Target, protein Syd from Alteromonadaceae: MLNPLVENLDSFINAYIDLAGDDKRQLVTEFDADWLSPCLLFSEIQLTDVTTGEQMAWRPQLQPVSSHLGDLAKALEIDIHPQLETLFCRYYSHDLPATTERGDLDILQAWNQDDFERLQKNLISHVLMKRRLKQPETLFFATTDQDDFIISIDVASGNVMLEQVGKVPEEVLASDLDTFIKSLRPRNVVVTF

Starting minibinder, 63 residues: MKFKFDKKKILKHKYSSFEDYLSFIQEQLGLTEEELDELLQTDEFEEVFEDVRKNFVKLIKQR

Computed backbone of the complex, before any changes:
């Protein structure tokens, strides 16, 4: 089922690809044979000749339509906002570099199925922390250029919050995830090897 | 009622999760579960947690 975030996420992804890749530049990553992804763009000759540490082209790739956060929702006994489900379940990708007038952030994405499972495990751990500290529950989706801040969705309200890990967030950045994503631009990340 | 933290040990240890952090604190201070729950509501805990907050952000980044 489509929601407005599907369209705006696709637009962000296309803008990210356009920013990084024309026919002279491509999204590149360091290949790790122990950490494969559907995002890797294997050439015919690279299937058997590529070694860990080599440079490889990649692209964000759609996840299976069956991808969902139902296990996360069941484990925590909460409802997952449909926009957050879209954000984490639509693409496999490296984290998405973004910027605003206020600063830079990285939108978390799963690189592969194992990473998707680790992301969910980390979200569970975060909510359990919030419960232990008797704080409102949040679900993070981005890290920032400040090393003690993350960006999260407040579970009860759907508001996008600026959050210090372990503290009650006070600042609302947007009324929902779609509004927040629409406010972002991809940023150019210089890749060096 | 004051909790005495060994900040050097706390900062030196590598935590895999918040629960790991709480287990480490609980063992270091010899706390019961009720005493741990009391600790979590103190300004002293907040101050000590501030020193390790960055490590939990790193766990989110590195998953």
């Amino acid at each position: 089922m489509l929601n407005p975030l599907v369209e705006n996420l696709d637009s962000f992804i296309n803008a990210y690809i356009d920013l990084a890749g024309d026919d002279k530049r491509q999204l590149v990553t360091e290949f790790d044979a122990d950490w494969l992804s559907p995002c890797l763009l294997f050439s015919e000759i690279q299937l058997t000749d590529v070694t860990t540490g080599e440079q490889m082209a990649w692209r964000p790739q759609l996840q299976p339509v069956s991808s969902h956060l139902g296990d996360l929702a069941k484990a925590l006994e909460i409802d997952i906002h449909p926009q957050l489900e879209t954000l984490f379940c639509r693409y496999y990708s490296h984290d998405l570099p973004a910027t605003t007038e206020r600063g830079d952030l990285d939108i978390l994405q799963a690189w592969n199925q194992d990473d998707f499972e680790r992301l969910q495990k980390n979200l569970i751990s975060h909510v359990l922390m919030k419960r232990r500290l008797k704080q409102p529950e949040t679900l993070f989706f981005a890290t920032t250029d400040q090393d003690d801040f993350i960006i999260s969705i407040d579970v009860a309200s759907g508001n996008v919050m600026l959050e210090q890990v372990g503290k009650v967030p006070e600042e609302v950045l947007a009324s929902d995830l779609d509004t927040f994503i629409k406010s972002l631009r991809p940023r150019n990340v210089v890749v060096t090897f | 009622m004051k909790f005495k933290f060994d900040k050097k040990k706390i900062l030196k240890h590598k935590y895999s999760s918040f629960e790991d952090y709480l287990s480490f604190i609980q063992e270091q201070l010899g706390l019961t579960e009720e005493e741990l729950d009391e600790l979590l509501q103190t300004d002293e805990f907040e101050e000590v947690f501030e020193d390790v907050r960055k490590n939990f952000v790193k766990l989110i980044k590195q998953r």

The site on Syd includes a helical patch around Met129, Arg132 and Leu133, and a stretch of strands and loops carrying Phe140, Asp147, Asp148, Ile150 and Gln164 to Lys167. The binder's second and third helices face the first region, and its fourth helix lies along the other. Its terminal Arg63 reaches target Asp95 and Asp115.

Every structure and outcome here comes from prediction, and none from a binding experiment. Each variant carries one swap and is compared with the parent, the best design up to that point.

Swapping binder Arg53 to Ala makes the modelled interaction weaker. From the fourth helix, the arginine lies against target Asp148, Gln164, Val165 and Lys167 and hydrogen bonds to the Val165 backbone. Alanine keeps only a contact with Val165, and binder Val57 and Ile60 lose touch with target Ile150. A methyl group is probably too short to span this surface.

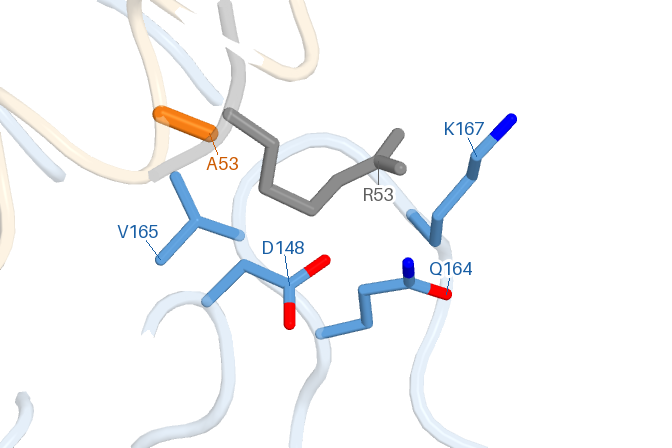
Binder Arg53 to Ala beside target Asp148, Gln164, Val165 and Lys167, with the old side chain gray, the new one orange and the target's residues blue. These views use one predicted model apiece and draw its polar contacts as dashes; the text goes by what most predictions agree on, which may be fewer bonds.

With Arg53 to Gln, the variant comes out far behind in the prediction. Glutamine retains the hydrogen bond to the target's Val165 backbone but gives up Asp148, Gln164 and Lys167. That bond alone is evidently not enough, and arginine's length and charge may matter too. The contacts do not explain why glutamine fares worse than alanine.

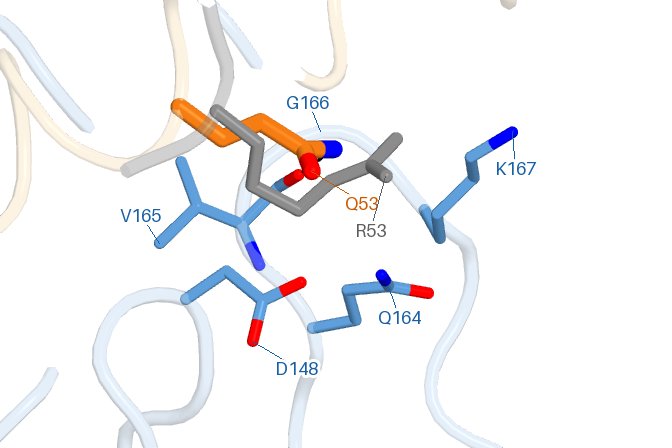
Arg53 to Gln, with target Asp148 and Gln164 to Lys167.

Changing Phe49 to Val, a turn earlier on the same helix, is predicted to be very harmful. The parent's ring rests on target Val165 and Gly166, whereas the variant has no reliably modelled binding arrangement, so its contacts cannot be read. Glycine leaves backbone exposed for a flat ring to cover, which a short, branched valine may be unable to do.

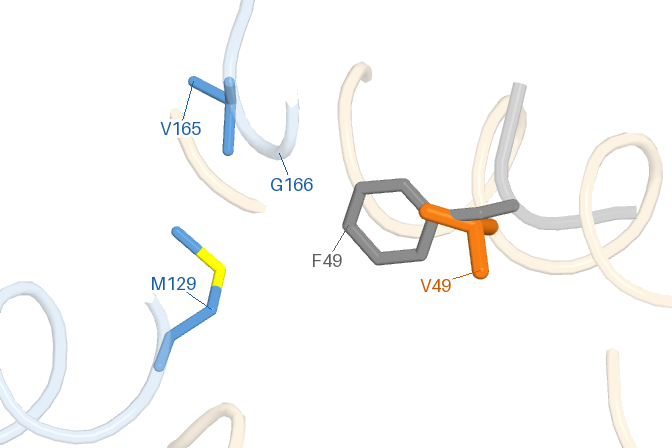
Phe49 to Val, with target Met129, Val165 and Gly166.

Lys14 to Glu leaves the modelled interaction about the same. This binder loop position makes no lasting contact with Syd with either charge, which may explain its tolerance. Elsewhere, binder Arg63 loses its salt bridges to target Asp95 and Asp115 while other contacts form nearby, suggesting that the tail can rearrange at little cost. The swap is not kept.

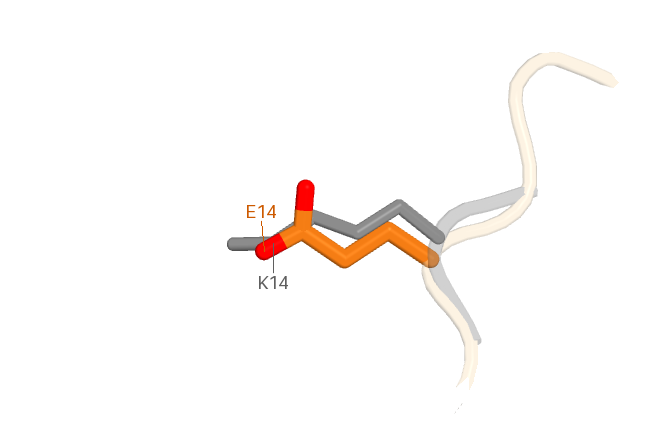
Lys14 to Glu, with no target residue near enough to draw.

The modelled interaction gets much weaker when Phe56 becomes Tyr. In the fourth helix, the phenylalanine only grazes target Val165. Tyrosine engages more, hydrogen bonding to target His126 and pressing against Met129 and Val165. However, binder Lys54 loses its salt bridge to Asp147, and Val57 its contact with Asp148. Making room for the hydroxyl may disturb how the helix sits, outweighing the new bond.

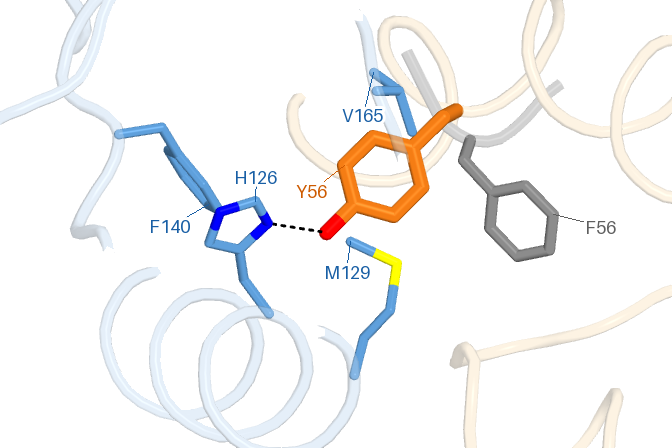
Phe56 to Tyr, with target His126, Met129, Phe140 and Val165.

Next door, Asn55 to Met is predicted to be harmless, though no improvement. Neither side chain holds a contact with Syd, so the added hydrophobic surface apparently finds nothing on the target to cover. Binder Arg53 loses its contact with target Lys167 without evident cost, and the parent keeps Asn55.

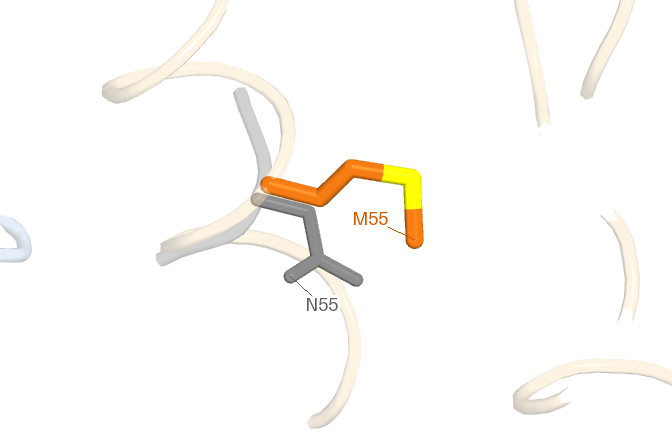
Asn55 to Met, with no target residue within drawing range.

Arg53 to Lys comes out behind in the prediction. Lysine preserves the positive charge, stays against target Asp148 and Val165, and even forms a salt bridge with Asp148. It loses Gln164, Lys167 and the hydrogen bond to the Val165 backbone. Charge alone thus seems insufficient, as a small amino group cannot reproduce arginine's broad, flat guanidinium tip.

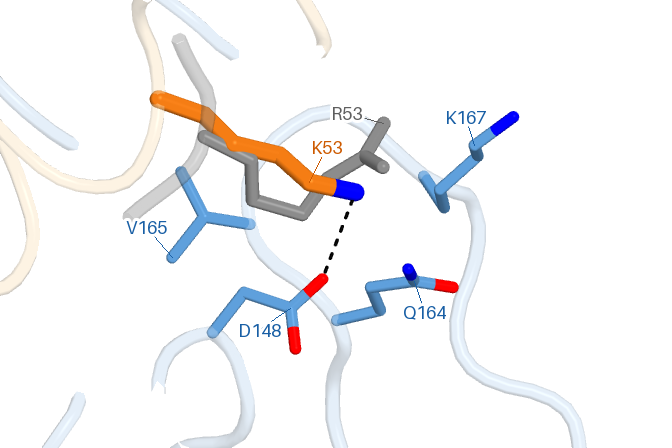
Arg53 to Lys, with target Asp148, Gln164, Val165 and Lys167.

Replacing Arg53 with Leu weakens the modelled interaction greatly. Of arginine's partners, leucine touches only target Val165, and its side chain cannot hydrogen bond. Binder Phe49 also comes off Val165, and Val57 off Ile150. New salt bridges from binder Glu46 and Glu50 to target Lys167 do not compensate. A purely hydrophobic group seems poorly matched to this largely polar spot.

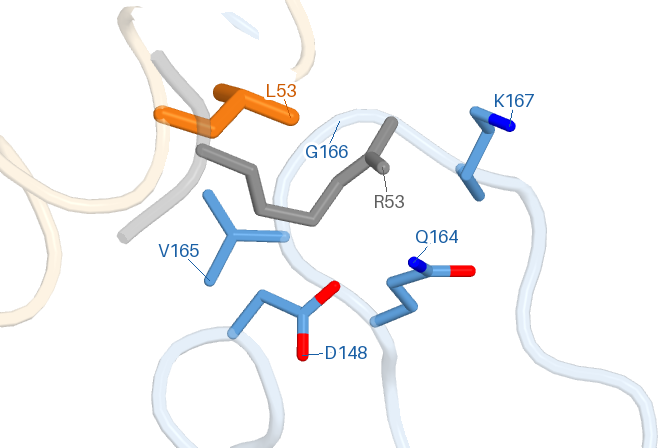
Arg53 to Leu, with target Asp148 and Gln164 to Lys167.

In the third helix, Leu40 to Tyr falls far behind the parent in the prediction. Leucine nestles against target Arg132 and Leu133, but tyrosine keeps only Leu133, and the binder shifts on the target. Binder Asp37 loses its salt bridge to Arg132, and Phe18 its contact with Leu133. The larger ring probably does not fit the space that leucine fills.

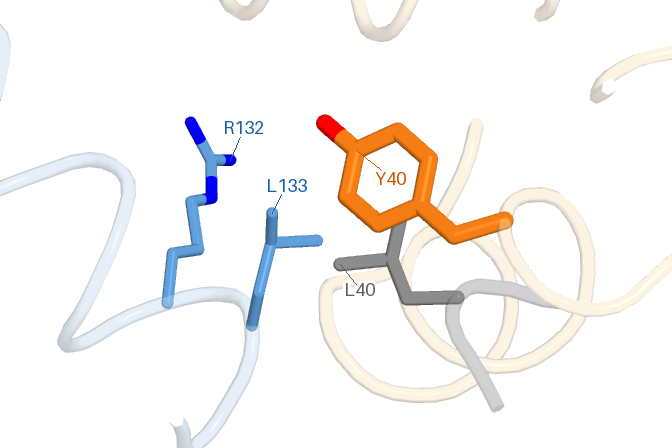
Leu40 to Tyr, with target Arg132 and Leu133.

Glu46 to Gln makes the modelled interaction stronger. In the fourth helix, the glutamate only brushes target Gly166 and Lys167, while glutamine hydrogen bonds to the Gly166 backbone and rests against Lys167. Its amide can donate a hydrogen bond, which a charged carboxylate cannot, and this plausibly suits the exposed loop backbone.

Binder Gln41 and Leu59 also gain hydrogen bonds, to the target's Leu133 backbone and to Asn122 respectively, although the salt bridge from Lys54 to Asp147 goes. Gln46 is carried forward in the new parent.

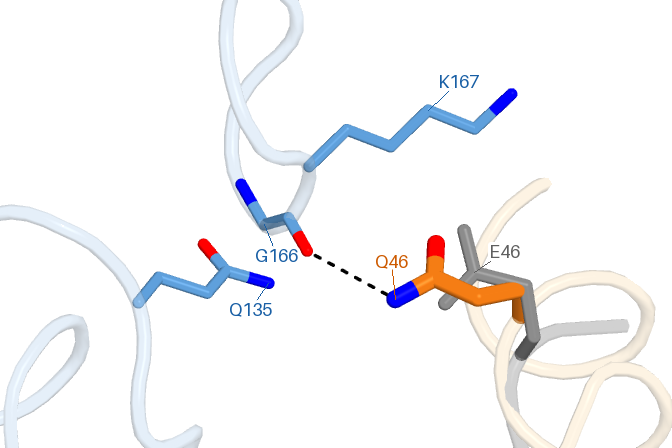
Glu46 to Gln, with target Gln135, Gly166 and Lys167.

Phe18 to Met, in the second helix, is predicted to do considerable harm. The ring spans target Met129, Arg132 and Leu133, whereas methionine reaches only Met129. Binder Asp37 and Leu40 lose their hold on Arg132, and new hydrogen bonds to it from Ser23 and Gln26 do not make up the difference. The broad, rigid ring likely organizes this patch in a way that a flexible chain cannot.

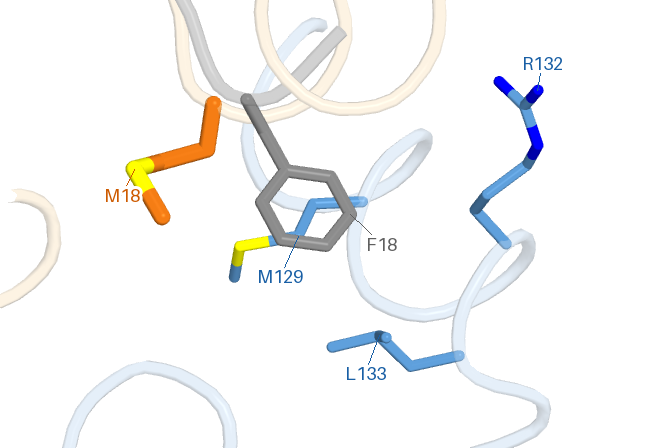
Phe18 to Met, with target Met129, Arg132 and Leu133.

With Arg53 changed to His, the modelled interaction is far weaker. Histidine touches only target Asp148, giving up Gln164, Val165, Lys167 and the backbone hydrogen bond. Binder Gln46 also loses its bond to Gly166. The swap removes a positive charge from beside Lys167, but any relief seems small against the loss of arginine's reach.

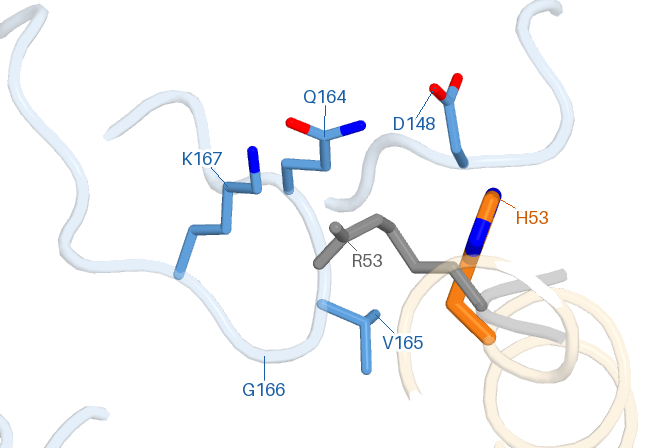
Arg53 to His, with target Asp148 and Gln164 to Lys167.

Trimming Lys61 to Ala makes little difference in the prediction. Near the end of the fourth helix, lysine leans on target Thr143, while alanine only skims Thr143 and Leu108. Binder Lys54 regains its salt bridge to Asp147. Either the lysine contributes little or that gain offsets its loss, and Lys61 stays in the parent.

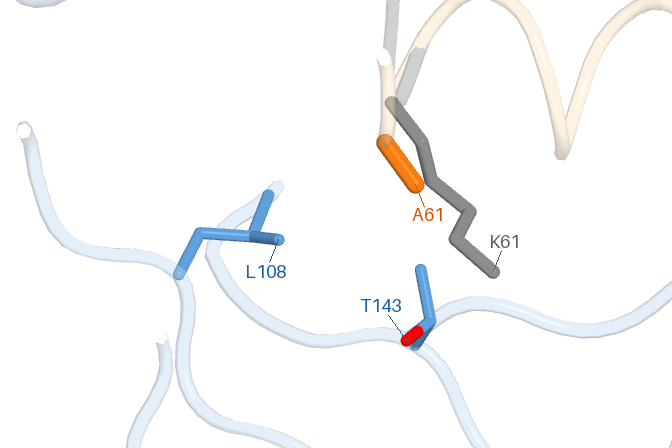
Lys61 to Ala, with target Leu108 and Thr143.

A swap of Phe49 to Met comes out well behind in the prediction. In this parent the ring lies on target Gly166, and methionine makes only glancing contact with it and Val165. Binder Gln46 loses its hydrogen bond to Gly166, and Val57 loses Ile150 and Val165. Together with the valine result, this suggests that the ring's shape helps seat the fourth helix.

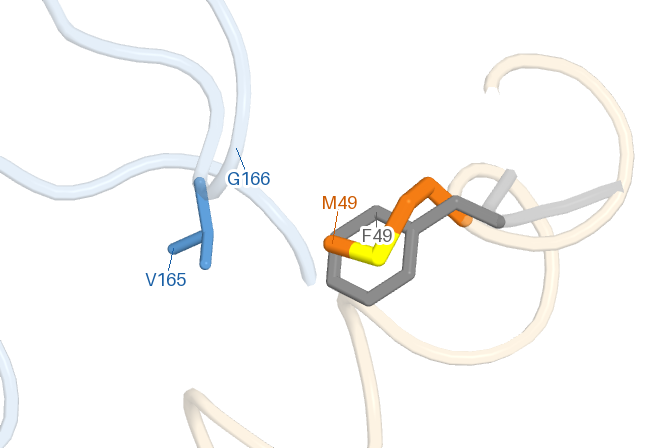
Phe49 to Met, with target Val165 and Gly166.

Ser17 to Asp is predicted to be helpful. Neither residue, in the binder loop just before Phe18, makes a steady contact with Syd. The gains appear far away, where binder Arg63 settles against target Arg118 and Leu119. Aspartate can stabilize the start of a helix and might do so here, but the contacts give no direct explanation. Asp17 joins Gln46 in the parent.

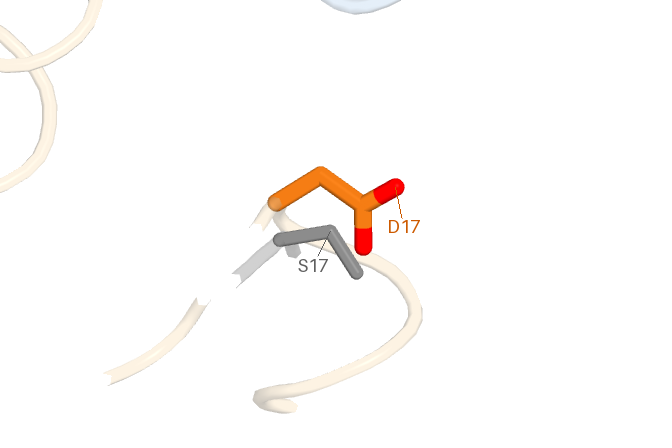
Ser17 to Asp, with no target residue close enough to show.

Tried on the parent that carries Asp17, Phe49 to Met again makes the modelled interaction much weaker. Here the ring itself only grazes target Val165 and Gly166, and methionine grazes just Gly166. Yet binder Phe45 loses target Leu133, Arg53 loses Gln164 and Val57 loses Ile150. Phe49 may therefore matter more for positioning its neighbors than for its own contacts.

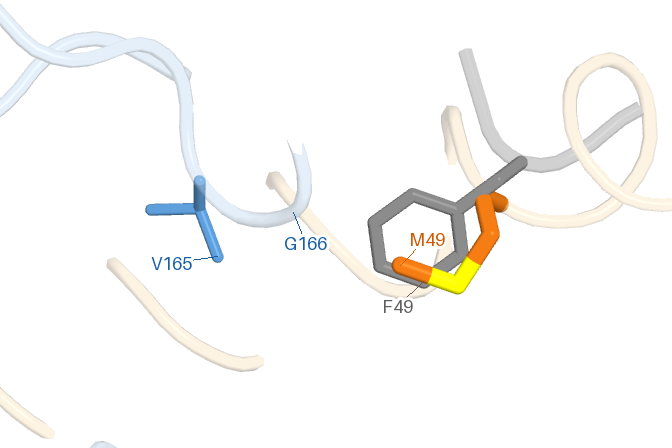
Phe49 to Met in the Asp17 parent, with target Val165 and Gly166.

The best design carries Ser17 to Asp and Glu46 to Gln. It comes out ahead of the starting binder in the prediction, with a confidently modelled interface.

Final sequence: MKFKFDKKKILKHKYSDFEDYLSFIQEQLGLTEEELDELLQTDEFQEVFEDVRKNFVKLIKQR

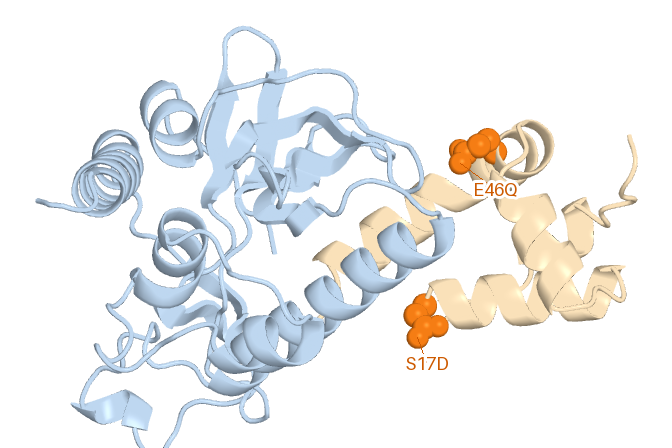
The whole final complex, with the target pale blue, the binder pale orange and the changed side chains, Asp17 and Gln46, as orange spheres.

Against Syd's helical patch of Met129, Arg132 and Leu133, the predictions favor an aromatic ring at binder position 18 and a compact leucine at 40. Binder Glu19, Glu33 and Asp37 supply salt bridges to Arg132, though none was varied.

Along the target's Gln164 to Lys167 stretch, the predictions favor a neutral amide at binder position 46, phenylalanine at 49 and arginine at 53, where none of the replacements tried matches its combination of reach and backbone hydrogen bonding. Val57 and Ile60 cover the hydrophobic surface around target Ile150 and Arg63 meets Asp95 and Asp115, but these roles rest on modelled contacts alone. Away from the interface, aspartate is preferred to serine at 17, while 14, 55 and the peripheral 61 tolerate the swaps tried.

The changes to avoid, according to the predictions, are removing the rings at 18 and 49, replacing Arg53, and introducing tyrosine at 40 or 56, even where it offers a new hydrogen bond.